Side-chain swaps in a minibinder against an Actinocatenispora comari protein

The target was a secreted protein/lipoprotein from Actinocatenispora comari.

Target sequence: MKPASPATMTATLTLAVLTAVVLTGCSSPRSDASAPQRSTRAPGPTPSLNVRAAAERDALAAYRGMWRAFVHAASTSNANDPLLTKYATSDALHTIQSALTKDRRQHRVAKGRVSTHPIVLSARPGTRPSQITLRDCADDSHWLTYHENGGLVDDQPGGKHSVTAIVEDRHGWKVTAFAAHEVGTCT

Starting minibinder sequence: MKLTEEKMKKMLKAFLKANSQEQAFIIMYLKFMLRQVKDPDQKKIIKEFADFLEYIFENDDND

Folding the sequences together gives this model.
């Protein structure tokens, strides 16, 4: 028996968490027996489902808004474009502003479009989310860099990036981070 | 997800050829990994590599 201690170190932390019993005296009457025929409609979604759906919708809108704001700001390389802070914060905002600042130093702008089709991967907490994770295949192949005087810069344009994005409710839904994988990581 | 020396060499090569937006995406990818990685040795490697690329990015403007 020769354990190679650096190769097989498994620290398994099994913690059984015993949550306090929460007894909610919810007396929900089931009173639909002799209802009129026009009362056969299914009940609407629960309030928690409506809240989650709204959060997911707002997170998707913030993500799409961030790309629109980035494209708009890049057309003049304006890192102070007020649309940026409407949709982005934290690492997402700082990295976007860094790219714009670099293009401005180099007297370059980027023009075109980014095609996006984001979907929701998860919501945390599930019932009243404050954080939504998205997946996208963002295509920036038609987003090209130009000299400020209008000539095309001879560089390598982008392509299809698999994107994972974190959107958080920070007094309004904003993208806090995104990971755009290498070109060609999605179709 | 593990950041290996071979992957870092490939990322650096791509970074040096990329335009500003693509360079920013590489840096953000590393920062995103940093949020998720629990191994302290990997966190240090990812942070140091991201800081290195950010330094190049911010100082690669001389023409």
């Amino acid at each position: 028996m020769k354990p190679a201690s650096p190769a097989t170190m498994t620290a398994t932390l099994t913690l059984a968490v015993l949550t306090a019993v929460v007894l909610t005296g919810c007396s929900s009457p089931r009173s639909d027996a002799s209802a009129p025929q026009r009362s056969t409609r299914a009940p609407g979604p629960t309030p928690s489902l409506n809240v989650r759906a709204a959060a997911e919708r707002d997170a998707l809108a913030a993500y799409r808004g961030m790309w629109r704001a980035f494209v708009h700001a890049a057309s003049t390389s304006n890192a102070n474009d007020p649309l940026l802070t409407k949709y982005a914060t934290s690492d997402a905002l700082h990295t976007i502003q860094s790219a714009l600042t670099k293009d401005r130093r180099q007297h370059r702008v980027a023009k075109g479009r980014v095609s996006t089709h984001p979907i929701v991967l998860s919501a945390r907490p599930g019932t009243r989310p404050s954080q939504i994770t998205l997946r996208d295949c963002a295509d920036d192949s038609h987003w090209l860099t130009y000299h400020e005087n209008g000539g095309l810069v001879d560089d390598q344009p982008g392509g299809k990036h698999s994107v994972t994005a974190i959107v958080e409710d920070r007094h309004g839904w904003k993208v806090t981070a995104f990971a755009a994988h290498e070109v060609g990581t999605c179709t | 997800m593990k950041l290996t020396e071979e992957k870092m060499k490939k990322m650096l090569k791509a970074f040096l050829k990329a335009n500003s937006q693509e360079q920013a995406f590489i840096i953000m990818y590393l920062k995103f990994m940093l949020r998720q990685v629990k191994d302290p040795d990997q966190k240090k490697i990812i942070k140091e590599f991201a800081d290195f690329l950010e330094y190049i990015f911010e100082n690669d403007d001389n023409d």

All structures and changes in binding described here came from prediction, and none from measurement.

The first design, K17T+R35Y, was expected to reduce affinity. R35, in the binder's second helix, had formed a salt bridge with target D91 and rested against target A177, whereas the uncharged tyrosine found no stable partner. Position 17, in the first helix, only grazed the target before and after. The binder also shifted, taking its M28 away from target F178. The lost arginine contacts seemed the likelier cause, and the starting sequence remained the parent.

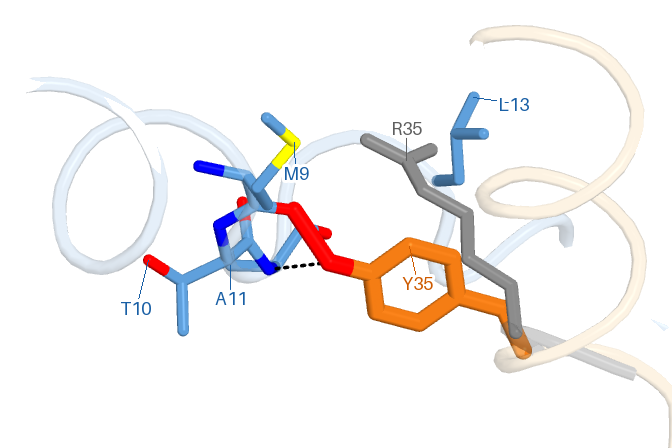
R35Y near target M9, T10, A11 and L13, with the earlier binder overlaid on the new pose, the old side chain in gray, the new one in orange and target residues in blue. Each close-up shows one of several predicted models, with close polar atoms joined by dashes; some don't hold up in repeat predictions, and the text doesn't count them.

E22T+R35N was expected to reduce affinity sharply. Binder E22, in the second helix, had hydrogen-bonded to target H161 while lying near the like-charged target D140. Both replacements were shorter and neutral, but the complex could not be modelled with confidence, so their effects could not be traced. The parent sequence was kept.

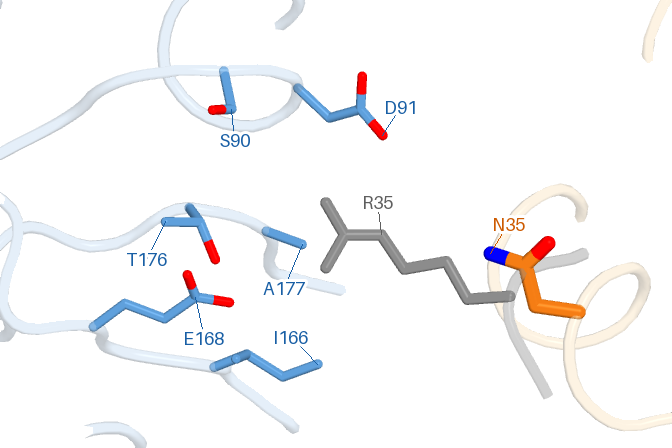
R35N with target S90, D91, E168 and A177.

For Y29R+E58D, the expectation was a large enhancement of affinity. In the binder's second helix, Y29 had packed only against target H181. The arginine lay along target A179, A180 and H181, hydrogen-bonded to the A180 backbone and formed a salt bridge with target E182. Its long, positively tipped side chain appeared well suited to a strand ending in an acidic loop. In the third helix, D58 made a backbone hydrogen bond with target R105, which E58 had only brushed. The pose shifted, adding hydrogen bonds from binder Q21, K31 and R35 to target D103, T95 and S90, respectively. Both swaps entered the parent sequence.

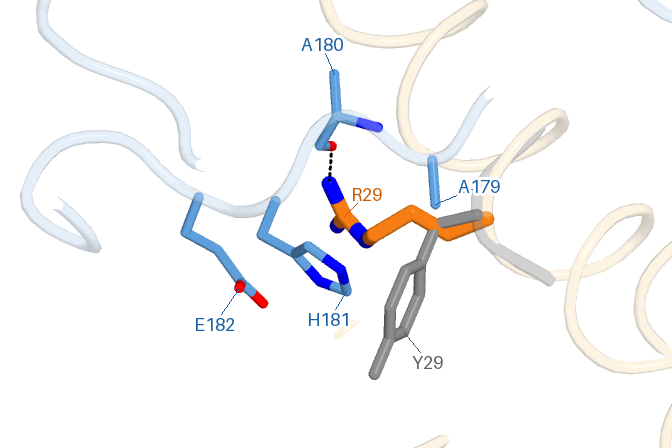
Y29R with target A179, A180, H181 and E182.

A24G+F25D was expected to reduce affinity greatly. Binder F25, in the second helix, had sat against target W67, H161, F178 and A180, while the neighboring A24 had made only glancing contact with target T95 and A99. No reliable pose emerged. A charge probably suited this largely aromatic pocket poorly, and glycine may also have loosened the helix. Neither swap was retained.

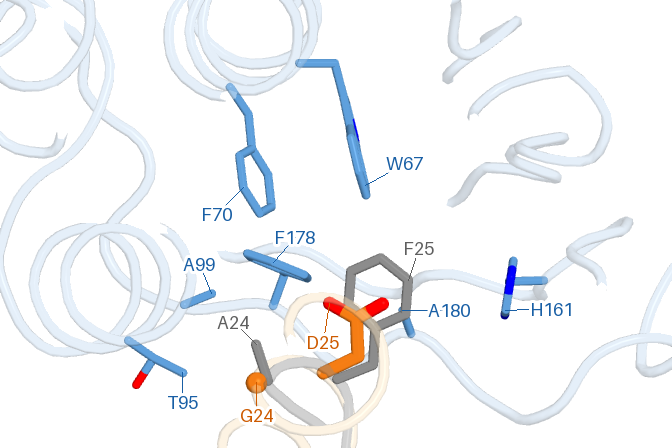
F25D and A24G overlaid on the earlier pose, with target W67, F70, T95, A99, H161 and F178.

With E22M+R35P, affinity was expected to fall steeply. The methionine packed against target H161 in place of a hydrogen bond. The proline kept none of the arginine's contacts with target S90, D91 and A177, and binder K31 lost its hydrogen bond to target T95. Proline lacks a backbone NH, so it may have disturbed the second helix as well. The parent sequence was unchanged.

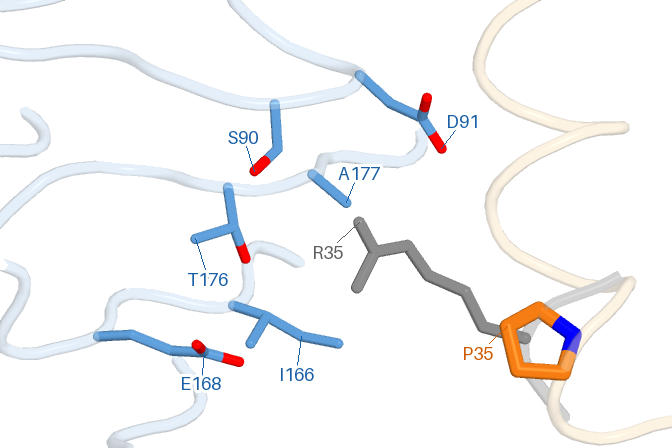
R35P with target S90, D91, E168 and A177.

Q21I+D60T was expected to enhance affinity. Early in the binder's second helix, Q21 had hydrogen-bonded to target D103 and packed on target W143. Isoleucine gave up that bond but reached both F70 and W143 of the target, a plausible fit for a nonpolar side chain. In the binder's tail, T60 exchanged the aspartate's salt bridges with target K102 and R105 for backbone hydrogen bonds. Binder S20 and D61 gained contact with target Q106, while binder F57 and D58 lost backbone bonds to target R105. The swaps could not be credited separately, and both were carried forward.

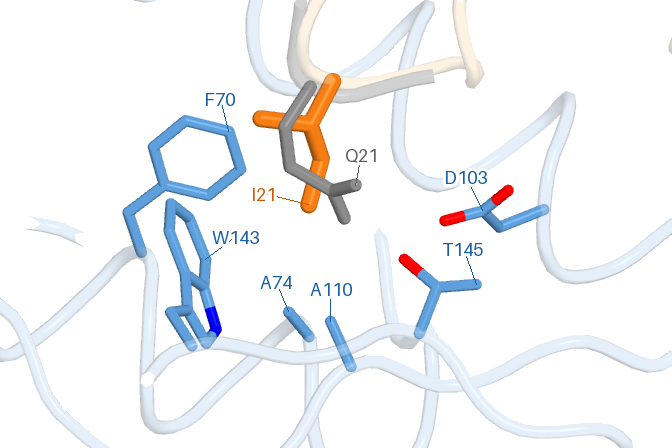
Q21I with target F70, D103, W143 and T145.

The design I27L+R35Q was expected to leave affinity about the same. Leucine touched target T95 more lightly than isoleucine had. Glutamine lost the arginine's contacts with target S90, A177 and E168, the last a salt bridge seen in the current parent, but still hydrogen-bonded to target D91. A long polar side chain reaching D91 therefore seemed sufficient at binder position 35, even without a charge. The parent sequence was kept.

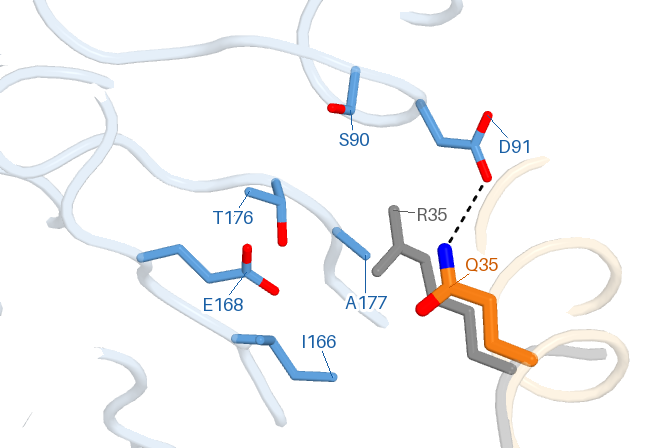
R35Q with target S90, D91, E168 and A177.

Little change in affinity was expected from S20A+A24G. At the start of the binder's second helix, A20 still packed on target K102 but lacked the serine's hydrogen bonds to target D103 and Q106. G24 barely reached target T95, and binder F57 regained its backbone bond to target R105. Neither swap was adopted, but the tolerance of glycine here suggested that F25D had driven the earlier loss with A24G+F25D.

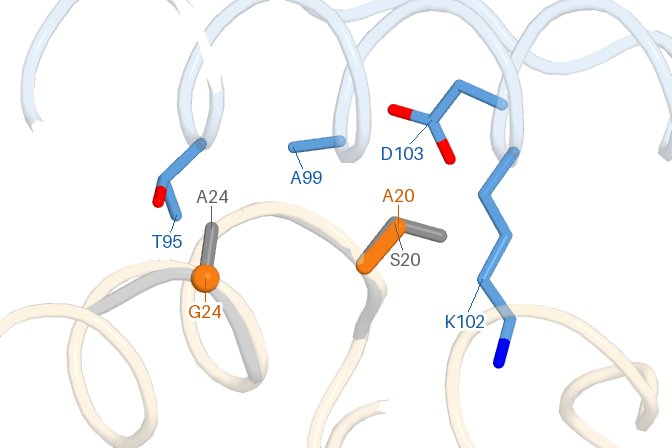
S20A and A24G with target T95, A99, K102 and D103, the earlier binder overlaid on the new pose.

N19D+A24M was expected to have no clear effect on affinity. In the loop before the binder's second helix, N19 had hydrogen-bonded to target T145 and D155, whereas aspartate placed a negative charge beside D155. M24 filled space against target F70, T95, A99 and F178, but binder I21 lost F70, and binder S20 and R35 lost their links to target Q106 and E168. Gains and losses may have cancelled, and the parent sequence stood.

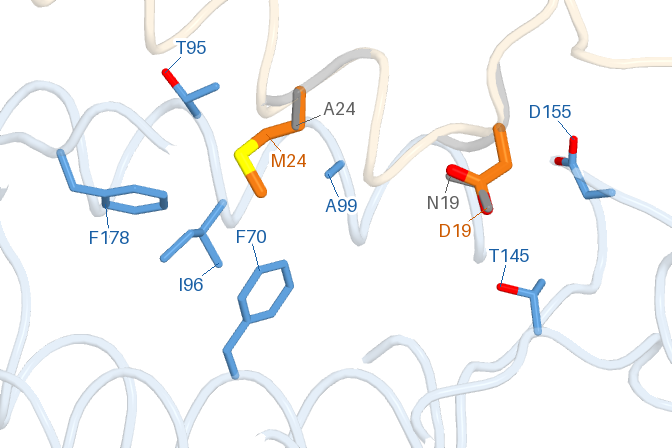
A24M and N19D with target F70, T95, A99, T145, D155 and F178, the earlier binder overlaid on the new pose.

S20N+R29M was expected to lower affinity. N20 preserved the serine's contacts. M29 still packed on target A179 and H181 but could make neither the hydrogen bond to the target A180 backbone nor the salt bridge with target E182. The pose shifted, and binder Q23 and K31 lost hydrogen bonds to target K102 and T95. This pointed to the arginine's charged tip as the valuable feature, and the parent sequence was retained.

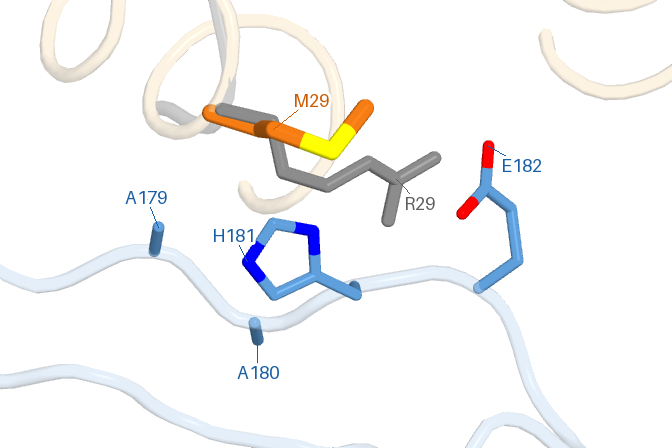
R29M with target A179, A180, H181 and E182, the earlier binder overlaid on the new pose.

For I27V+F32Y, affinity was expected to remain essentially unchanged. Valine packed on target T95 as isoleucine had. Y32, in the binder's second helix, covered the same target strand surface as F32, comprising T164, A165, I166, A177, F178 and A179. The shared ring apparently did the work, with no evident benefit from the hydroxyl. Neither swap was carried forward.

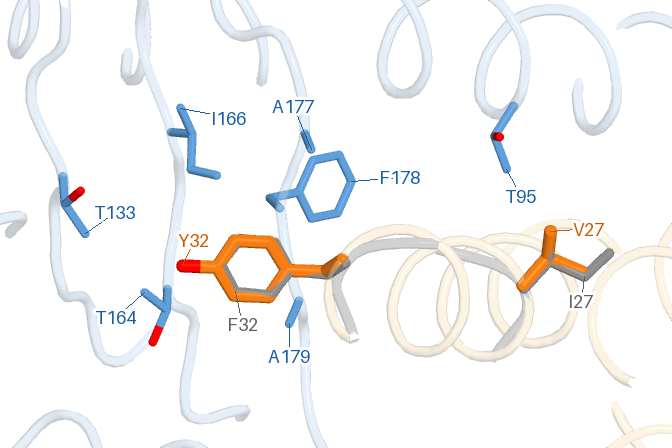
F32Y and I27V with target T95, T164, I166, A177, F178 and A179.

A reduction in affinity was expected for M28K+R35S. Midway along the binder's second helix, M28 had packed on target D91, A92, T95 and F178. Lysine kept F178 and formed a salt bridge with D91, while the short S35 made no lasting contact. The binder shifted, and its R29 no longer packed on target A179 and A180. The new salt bridge apparently did not make up for these losses, and the parent sequence was kept.

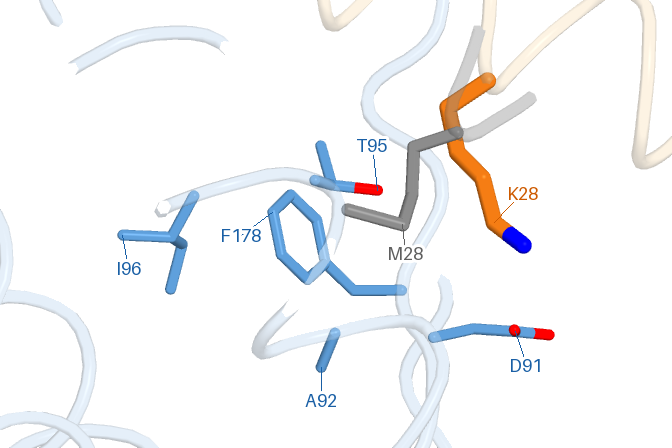
M28K with target D91, A92, T95 and F178.

F25L+F57N was expected to reduce affinity. L25 retained target F178 and A180 but missed W67 and H161, suggesting that a smaller nonpolar side chain underfilled the pocket. In the binder's third helix, F57 had packed on target S98, A99 and K102, whereas asparagine contacted only K102, with a hydrogen bond. Binder M28, R29 and R35 also lost some contacts. Both swaps were discarded.

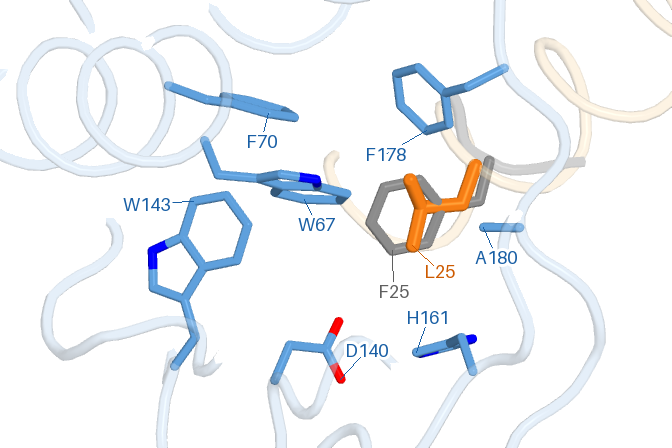
F25L with target W67, H161, F178 and A180.

Affinity was expected to drop with F25E+N62E. E25 lost all of the ring's packing and lay near the like-charged target D140, and binder R29 slipped off target A179 and A180. In the binder's tail, E62 gained a salt bridge with target R108 but lost the asparagine's hydrogen bond to target K102 and its packing on target Q106. The loss of the ring seemed the main cost, and the parent sequence was unchanged.

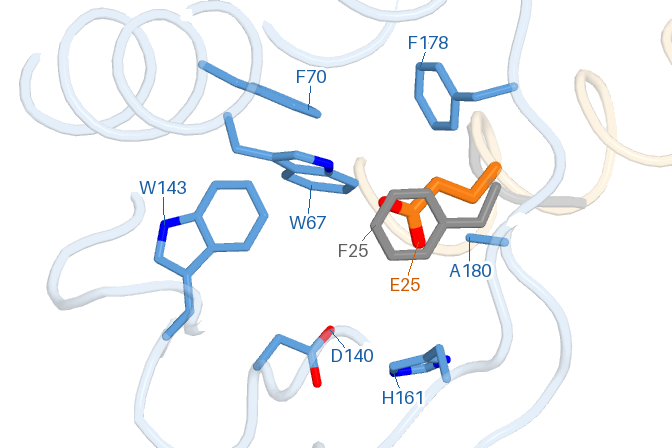
F25E with target W67, D140, H161, F178 and A180.

M28L+F57A was expected to enhance affinity. L28 packed on target T95 and F178 but, unlike methionine, not on D91 or A92. A57 gave up the ring's packing on target S98, A99 and K102, keeping only a backbone hydrogen bond to K102. The contacts did not explain the gain, although the less flexible leucine may have fitted its site better. Both swaps joined the parent sequence.

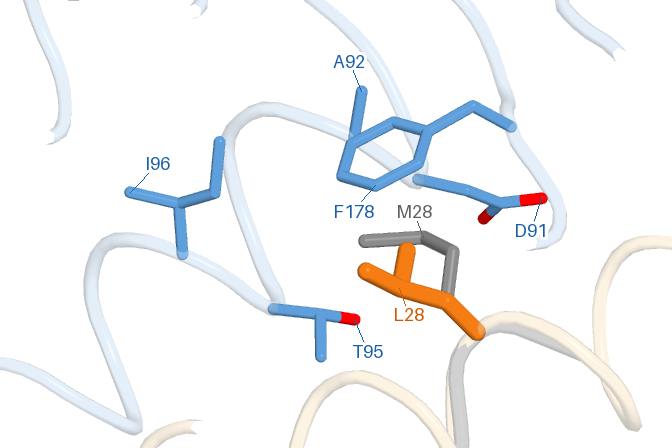
M28L with target D91, A92, T95 and F178.

E22Q+A57F was expected to make little difference to affinity. Q22 removed the negative charge near target D140 and hydrogen-bonded to the target Q156 backbone, while F57 restored the packing on target S98, A99 and K102. Unless the two effects offset each other, the ring at binder position 57 mattered little, hinting that M28L underlay the preceding gain. The parent sequence was kept.

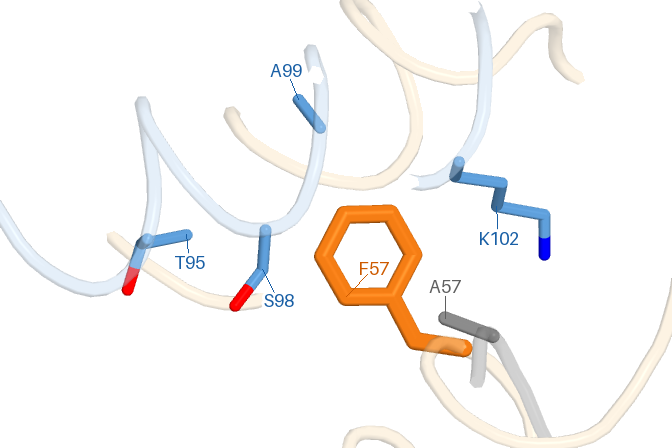
A57F with target T95, S98, A99 and K102.

The best design overall carried Q21I+M28L+Y29R+F57A+E58D+D60T. It had a confidently modelled interface and was expected to have much higher affinity than the starting minibinder.

Final sequence: MKLTEEKMKKMLKAFLKANSIEQAFIILRLKFMLRQVKDPDQKKIIKEFADFLEYIADNTDND

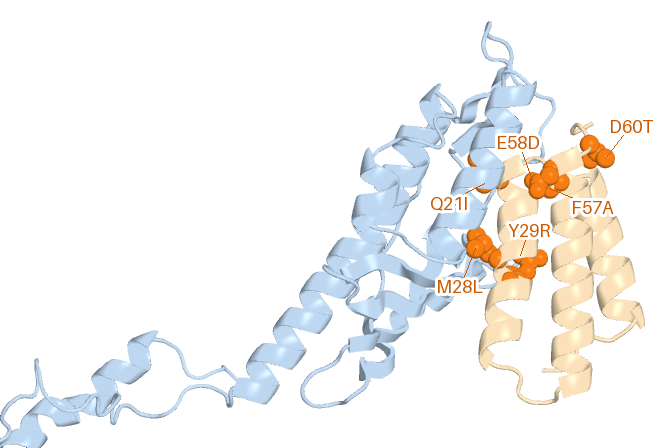
The final complex, with the target in pale blue, the binder in pale orange and side chains differing from the start as orange spheres.

The predictions favored an interface carried by the binder's second helix. They favored phenylalanine at 25 against target W67, H161, F178 and A180, and an aromatic ring at 32 over the target strands around I166 and A177. Arginine was preferred at 29, reaching the target A180 backbone and E182, and arginine or glutamine at 35, reaching target D91. The best design also had compact nonpolar side chains, isoleucine at 21 against target F70 and W143 and leucine at 28 against target T95 and F178. Binder positions 20, 24, 27 and 57 appeared more tolerant, and the tail held target K102, R105, Q106 and R108 largely through backbone hydrogen bonds. Because swaps came in pairs, these preferences remained inferences. The predictions argued against an acidic or smaller residue at 25, against losing the positive charge at 29, and against proline or other side chains at 35 that failed to engage target D91.